User: How can a small protein cover a greasy patch of helices while also satisfying the charged residues around it? The target is the manganese transport regulator, and the binder is an 88-residue minibinder.

Target: MRPSGRPRKIVNPATAPSASVSPVPICKAHLTDSRVGWPCGTAGPFRRRVPRDDGSPTLASRVAEMLGVSRASAGEMLKRLEADGLIERGEHKEALLTAAGRVRAEKVVRKHRIIERLLTDFMGYTAAEAHVYADELGDTFTDDMVERIEARLGNPERCPHGWPVDPAVEQAENDELAPLSDVAAGTRATIVRLAEHDGDLLHWFYDQGLVPGRELVVRDAQPAAGQMTVALNGAEQAIGEKAAAGLFVRPA

Starting binder: MDKEKVREFLEKLDNDDLADLAYLVFFGKKLENLRVSEPDPGLVEFVDEIAEDIQEANEDDLEFYREFLVNLMDSYGYTFEEIKEFVE

Predicted structure:
């Protein structure tokens, strides 16, 4: 039997037909600070740390590369986001989230992370595969549906890849974590979050047991050679620079 | 999937048929959408709620649910023929 007094589920403007107000550009514009990678589904700033004058790739080129879409599609996404008041262009043509853009990005990211838990906890998907499916599904669910799913999941605190559901928790935690590539030899660390933007790399993390909650010790760090050696599960293994940059750890 | 063909088909279905498609989306197609042999009770209850909402929906709400179902069925890779066969 279903409660007859449920909250209104259809009058939420966020449930407008997706074809006329496509959520894809917002869900695909992932923006982060430099230490924790680009959160899935966020339309945050594309940064100030990349030099932009000296033949630097255009914003549209960088977005296209990050999202795996054509440069023309990236340009259209950026124009749509700007027209919707979600981003603005800074002095150096960078994309900056407006206040409204920040609010929207946080909702999209939160929804994505809850849908990942729906897939892994209720539907038997592996954590490695859930990111792509959640990207495709997340905009389809209303905020009301997501709240109902979240409650039935037991109000999870994190997505399967270790990212907090609550944006305030994520923001506060950012200062406590570092990419493994920055961790000195001899340091014990616990993996907290995995970069999600490269699906092949994400699958590789799970294949290697480099998952949230796993403790490791950095045995040797060779930044110039682009690799390090870690002790994990009683064995040593080499990790390349790209992979180490995608593992966000809490040093002990 | 041909989303326009599916949209036209769904416009001809009554509330009960549309509610049945919610079960197809989450539980159908030989577990490709559901990767476990036994669904979590929380998922079952959520889908039951969505199905009941569709069954009770007025015309405006049905337009939303038709588009919801089209998008989910497309994401899961259903074909028009599979959708038609399930209903018929």
């Amino acid at each position: 039997m279903r409660p007859s007094g449920r909250p209104r589920k259809i009058v939420n403007p966020a449930t407008a037909p997706s074809a006329s107000v496509s959520p894809v550009p917002i869900c695909k514009a992932h923006l982060t600070d430099s230490r924790v990678g680009w959160p899935c589904g966020t339309a945050g700033p594309f940064r100030r740390r990349v030099p932009r004058d000296d033949g630097s790739p255009t914003l549209a080129s960088r977005v296209a590369e990050m999202l795996g879409v054509s440069r023309a599609s990236a340009g259209e996404m950026l124009k749509r986001l700007e027209a919707d008041g979600l981003i603005e262009r800074g002095e150096h043509k960078e994309a900056l989230l407006t206040a409204a853009g920040r609010v929207r990005a946080e909702k999209v990211v939160r929804k994505h992370r809850i849908i990942e838990r729906l897939l892994t906890d209720f539907m038997g998907y592996t954590a490695a595969e859930a990111h792509v499916y959640a990207d495709e599904l997340g905009d389809t669910f209303t905020d009301d549906m997501v709240e109902r799913i979240e409650a039935r999941l037991g109000n999870p605190e994190r997505c399967p890849h270790g990212w907090p559901v609550d944006p305030a928790v994520e923001q506060a935690e950012n200062d406590e974590l570092a990419p493994l590539s920055d961790v000195a030899a001899g340091t014990r660390a616990t993996i907290v979050r995995l970069a999600e933007h490269d699906g092949d790399l994400l699958h590789w993390f799970y294949d290697q047991g480099l998952v949230p909650g796993r403790e490791l010790v950095v045995r040797d760090a060779q930044p110039a050679a682009g690799q390090m050696t870690v002790a994990l599960n009683g064995a040593e293994q080499a990790i390349g620079e790209k992979a180490a940059a995608g593992l966000f750890v809490r040093p002990a | 999937m041909d989303k326009e063909k599916v949209r036209e088909f769904l416009e001809k279905l009554d509330n009960d048929d549309l509610a049945d498609l919610a079960y197809l989306v989450f539980f159908g197609k030989k577990l490709e959408n559901l990767r476990v042999s036994e669904p979590d009770p929380g998922l079952v209850e959520f889908v039951d709620e969505i199905a009941e909402d569709i069954q009770e929906a007025n015309e405006d709400d049905l337009e939303f649910y038709r588009e919801f179902l089209v998008n989910l069925m497309d994401s899961y890779g259903y074909t028009f023929e599979e959708i038609k066969e399930f209903v018929e």

Reply: It has to fit nonpolar side chains to the surface without burying unpaired charges. Every structure and binding outcome here is computed, and none is measured. Each trial is compared with the parent sequence, meaning the best design so far.

User: Would D40N/L72Y make the binder better?

Reply: Probably not; it looks far worse. In the parent sequence, loop residue D40 lies against target F122, and L72 in helix 4 meets target T140 and F141. The variant has no reliable placement. Losing the charge or adding a bulky ring could be responsible, but this trial cannot separate them.

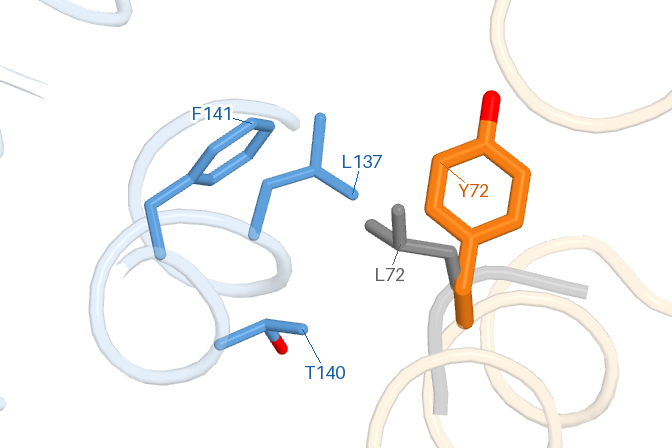
L72Y is overlaid on the earlier pose near target L137, T140 and F141, with the old side chain gray, the new one orange and the target's residues blue. In every panel, a dashed line is a polar contact in that particular model; the description keeps to bonds found in a majority of the models.

User: Could D61A give the binder a tighter hold on the target?

Reply: No, a far looser hold is predicted. Binder D61, in helix 4, has no steady contact with the target, yet with alanine there the complex becomes uncertain. The contacts do not explain this.

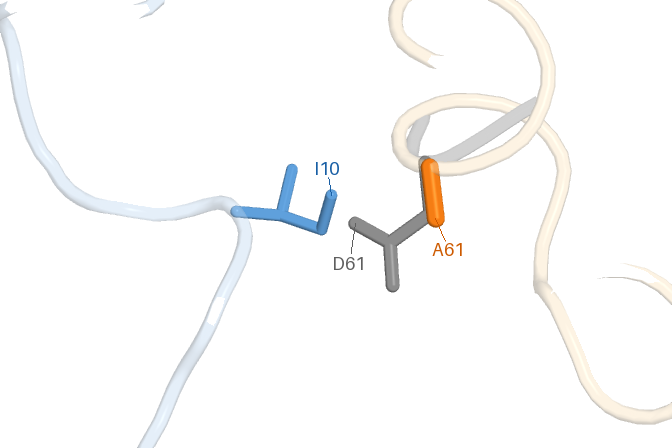
D61A is overlaid on the earlier pose, with target I10.

User: Is R35Y/E49S expected to keep, gain or lose binding?

Reply: It is likely to lose a great deal. Binder loop residue R35 forms a backbone hydrogen bond with target M123, rests against G124 and Y125, and pairs with E129. Binder E49, in helix 3, forms salt bridges with target R148 and R152. The variant finds no dependable pose, perhaps because charge pairing is removed at both positions.

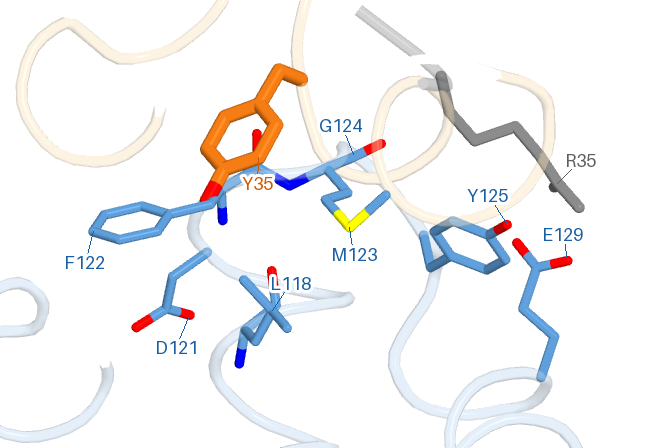
R35Y is overlaid on the earlier pose near target M123, G124, Y125 and E129.

User: Is the binder worse after D53E than the parent sequence is?

Reply: Yes, it is predicted to bind far worse. Binder D53, in helix 3, forms a salt bridge with target R148. Glutamate keeps the charge, but the variant cannot be placed with confidence, which suggests that side-chain length matters too.

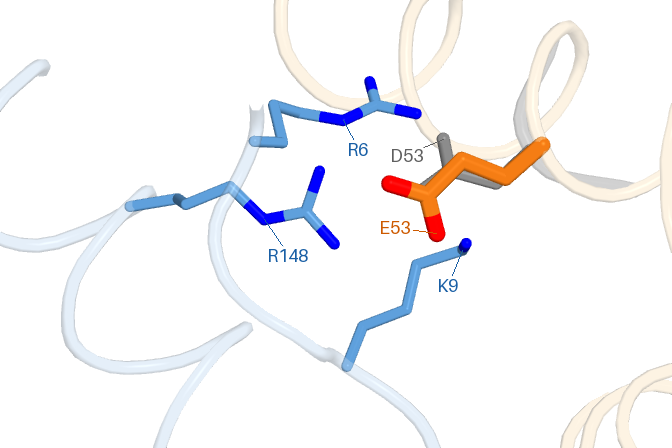
D53E is overlaid on the earlier pose near target R6, K9 and R148.

User: Would I50F improve the binder?

Reply: Probably not; it looks much worse. Binder I50, in helix 3, sits against target M145, and phenylalanine leaves no convincing pose. Both are hydrophobic, so the ring may simply be too bulky.

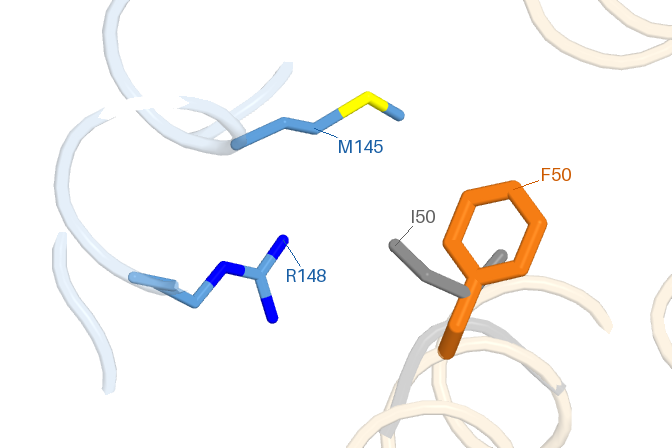
I50F is overlaid on the earlier pose near target M145 and R148.

User: Could R35F/D48Y tighten the hold?

Reply: No, the modelled hold is far looser, with no trustworthy pose. Phenylalanine cannot reproduce the salt bridge from binder R35 to target E129, while binder D48 in helix 3 has no steady target contact to lose. Either edit could be at fault.

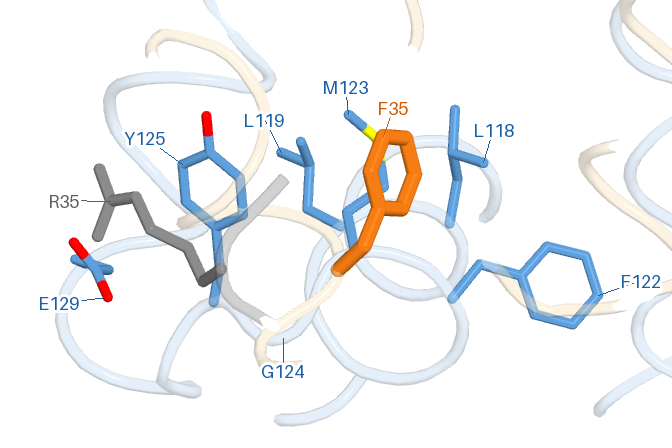
R35F is overlaid on the earlier pose near target M123, G124, Y125 and E129.

User: Should I expect D40M to keep, gain or lose binding?

Reply: Expect a large loss. The contact between binder D40 and target F122 gives way to an uncertain pose, although methionine might seem suited to an aromatic neighbor. Aspartate may help shape the loop leading into helix 3. The starting design remains the parent sequence.

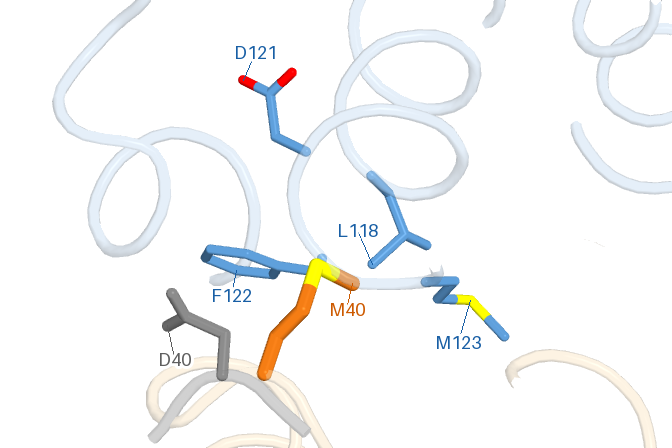
D40M is overlaid on the earlier pose near target L118, D121, F122 and M123.

User: Does S75V leave the binder worse than the parent sequence?

Reply: No, it is predicted to bind better. Binder S75, in helix 4, only grazes target E136 and L137, whereas valine nestles against both and Y133. Its nonpolar branches probably fill this spot better than a hydroxyl does. The pose shifts, and binder R35 loses target G124, Y125 and E129. S75V is carried forward.

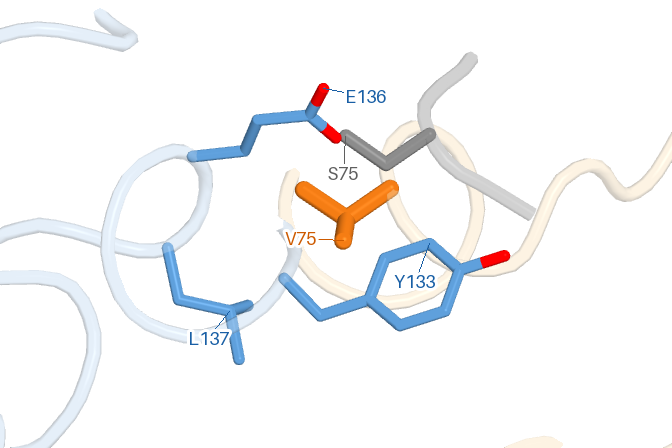
S75V is shown with target Y133, E136 and L137.

User: Would N71K make the binder better?

Reply: Probably not; it looks about unchanged. In binder helix 4, lysine keeps asparagine's contact with target T140 and adds a hydrogen bond to the backbone of target E136. The pose shifts and binder L72 gains contact with target T140, but these additions bring no clear benefit, so the parent sequence stays.

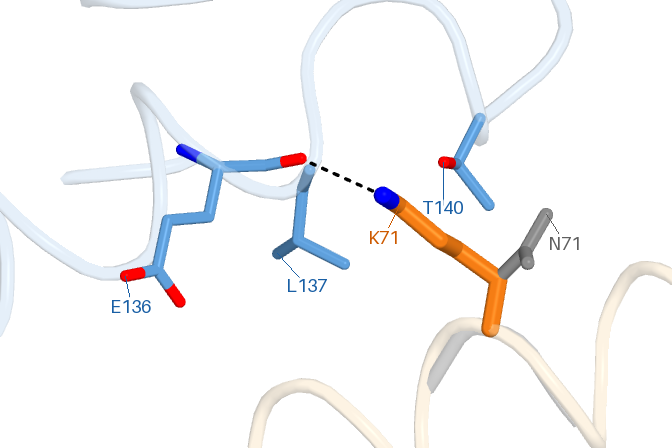
N71K is shown near target E136, L137 and T140, with the old binder overlaid on the new pose.

User: Could F26L give a tighter hold?

Reply: No, a much looser hold is predicted. Binder F26, in helix 2, spans target M123 and F141. Leucine reaches only F141 in a shifted pose, suggesting that the broad ring is needed to cover both.

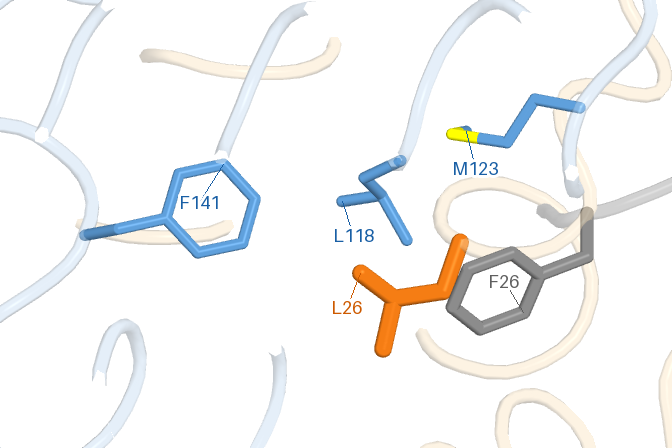
F26L is shown with target L118, M123 and F141.

User: Is F46H expected to keep, gain or lose binding?

Reply: It is likely to lose heavily. Binder F46, in helix 3, lies among target F141, M145 and I149. The variant adopts a different pose, where histidine touches target F122 and M123 and hydrogen-bonds to the F122 backbone. The smaller, more polar ring probably suits the original hydrophobic patch poorly.

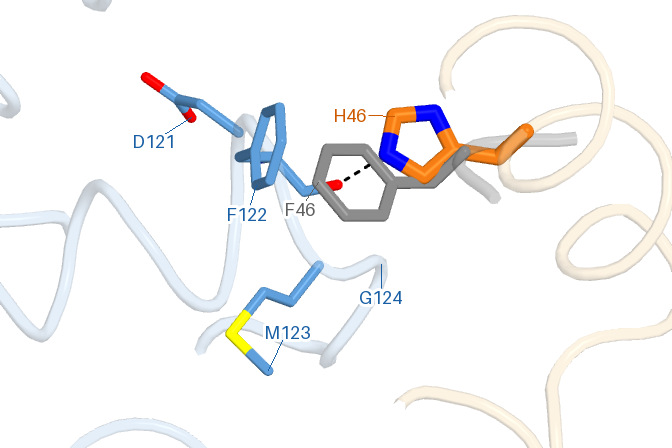
F46H is shown near target D121, F122, M123 and G124, with the old binder overlaid on the new pose.

User: Is the binder worse after Y76L?

Reply: No, its computed binding is better. Binder Y76, in helix 4, contacts target L119 and M123, while leucine settles against target Y125 and Y133. As the pose shifts, binder K29 gains target Y125, binder F46 loses target F141, and binder I50 loses target M145. The smaller side chain may let the helix seat more comfortably. Y76L joins S75V in the parent sequence.

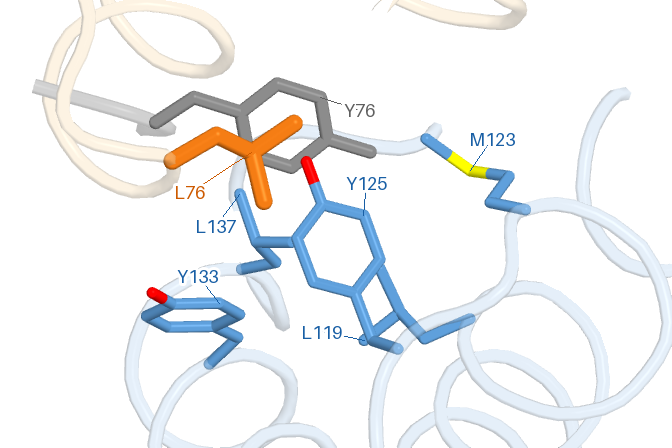
Y76L is shown with target L119, M123, Y125, Y133 and L137.

User: Would F64I improve the binder?

Reply: Probably not; it looks much the same. Binder F64, in helix 4, covers target T142 and M145, while isoleucine only brushes T142. In the shifted pose, binder L34, R35 and F46 gain contacts with target M123, E129 and F141, respectively. Binder K29 and L76 lose target Y125, and binder L72 loses target L137. These changes may offset each other, and F64 stays.

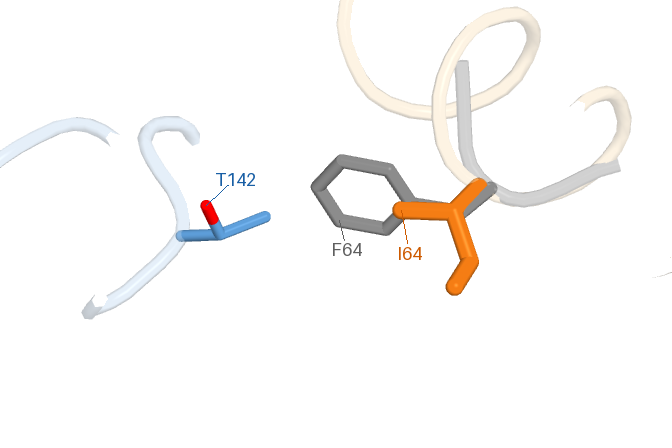
F64I is shown near target T142, with the old binder overlaid on the new pose.

User: Could G42K tighten the hold?

Reply: No, the predicted hold stays similar. Binder G42, in helix 3, hardly reaches target F122 and R152. Lysine lies against R152, where like charges may cancel any benefit from packing. Binder L34 and F64 gain target G124 and V11, respectively, and binder K29 loses target Y125. The edit is not kept.

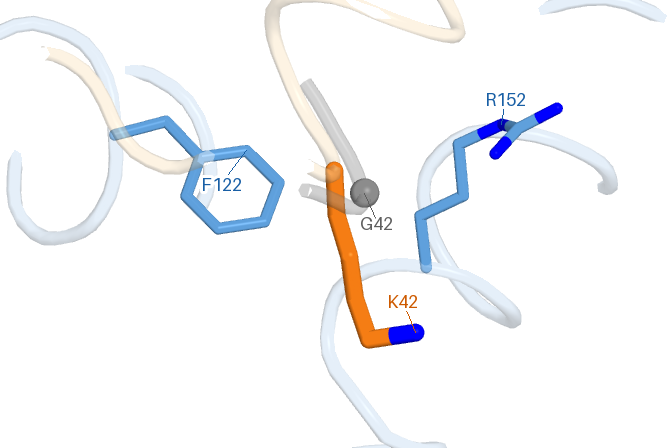
G42K is shown with target F122 and R152.

User: Is V25A/N71K expected to keep, gain or lose binding?

Reply: It is likely to gain binding. Binder position 25, in helix 2, only skims target M123 as either valine or alanine. Binder K71 again keeps target T140 and adds the hydrogen bond to the E136 backbone. The pose shifts, returning binder I50 to target M145 and parting binder K29 from target Y125. Both edits are kept, but neither can take the credit: N71K alone is neutral on an earlier parent sequence, and V25A is never tried alone.

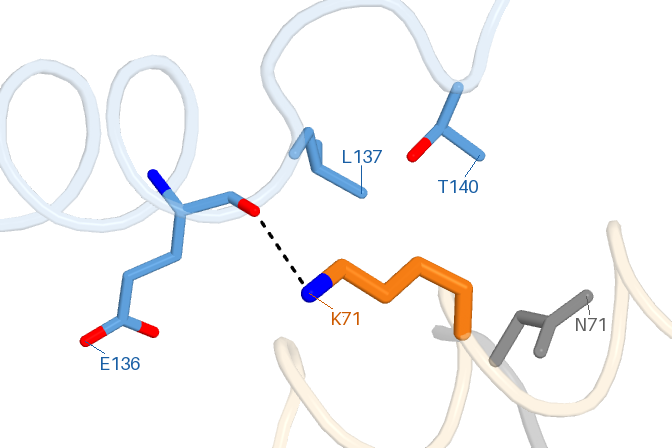
N71K is shown with target E136, L137 and T140.

User: Which design is best overall?

Reply: The V25A/N71K/S75V/Y76L variant, which has a confidently modelled interface and is predicted to bind far better than the start.

Final binder: MDKEKVREFLEKLDNDDLADLAYLAFFGKKLENLRVSEPDPGLVEFVDEIAEDIQEANEDDLEFYREFLVKLMDVLGYTFEEIKEFVE

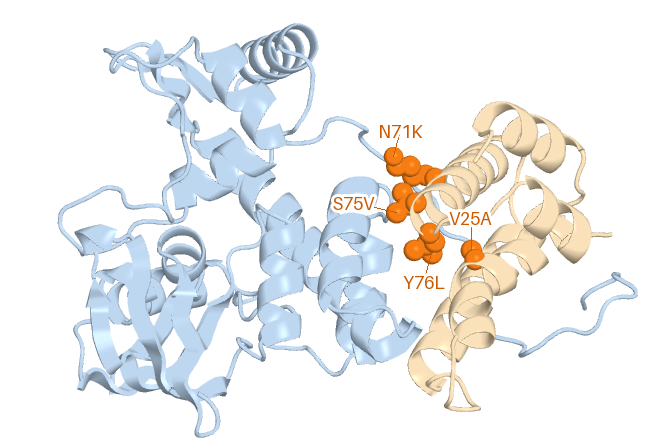
The final complex shows the target in pale blue, the binder in pale orange and the side chains that differ from the start as orange spheres.

User: What does this target want from a binder?

Reply: The predictions favor a hydrophobic center, with phenylalanine at binder position 26 over target M123 and F141, and at 46 against target M145 and I149. Binder I50, F68 and L72 extend that surface, and position 64 tolerates isoleucine. Near target Y133, they favor modest aliphatic side chains, valine at 75 and leucine at 76. Lysine at 71 is favored in combination with alanine at 25.

At the rim, binder E49 pairs with target R148 and R152, and binder D20 with target R2, though no trial isolates either. The predictions also favor keeping aspartate at binder positions 40, 53 and 61, at least in the starting design. They argue against a bulky ring at 50, a smaller side chain at 26 and a polar ring at 46.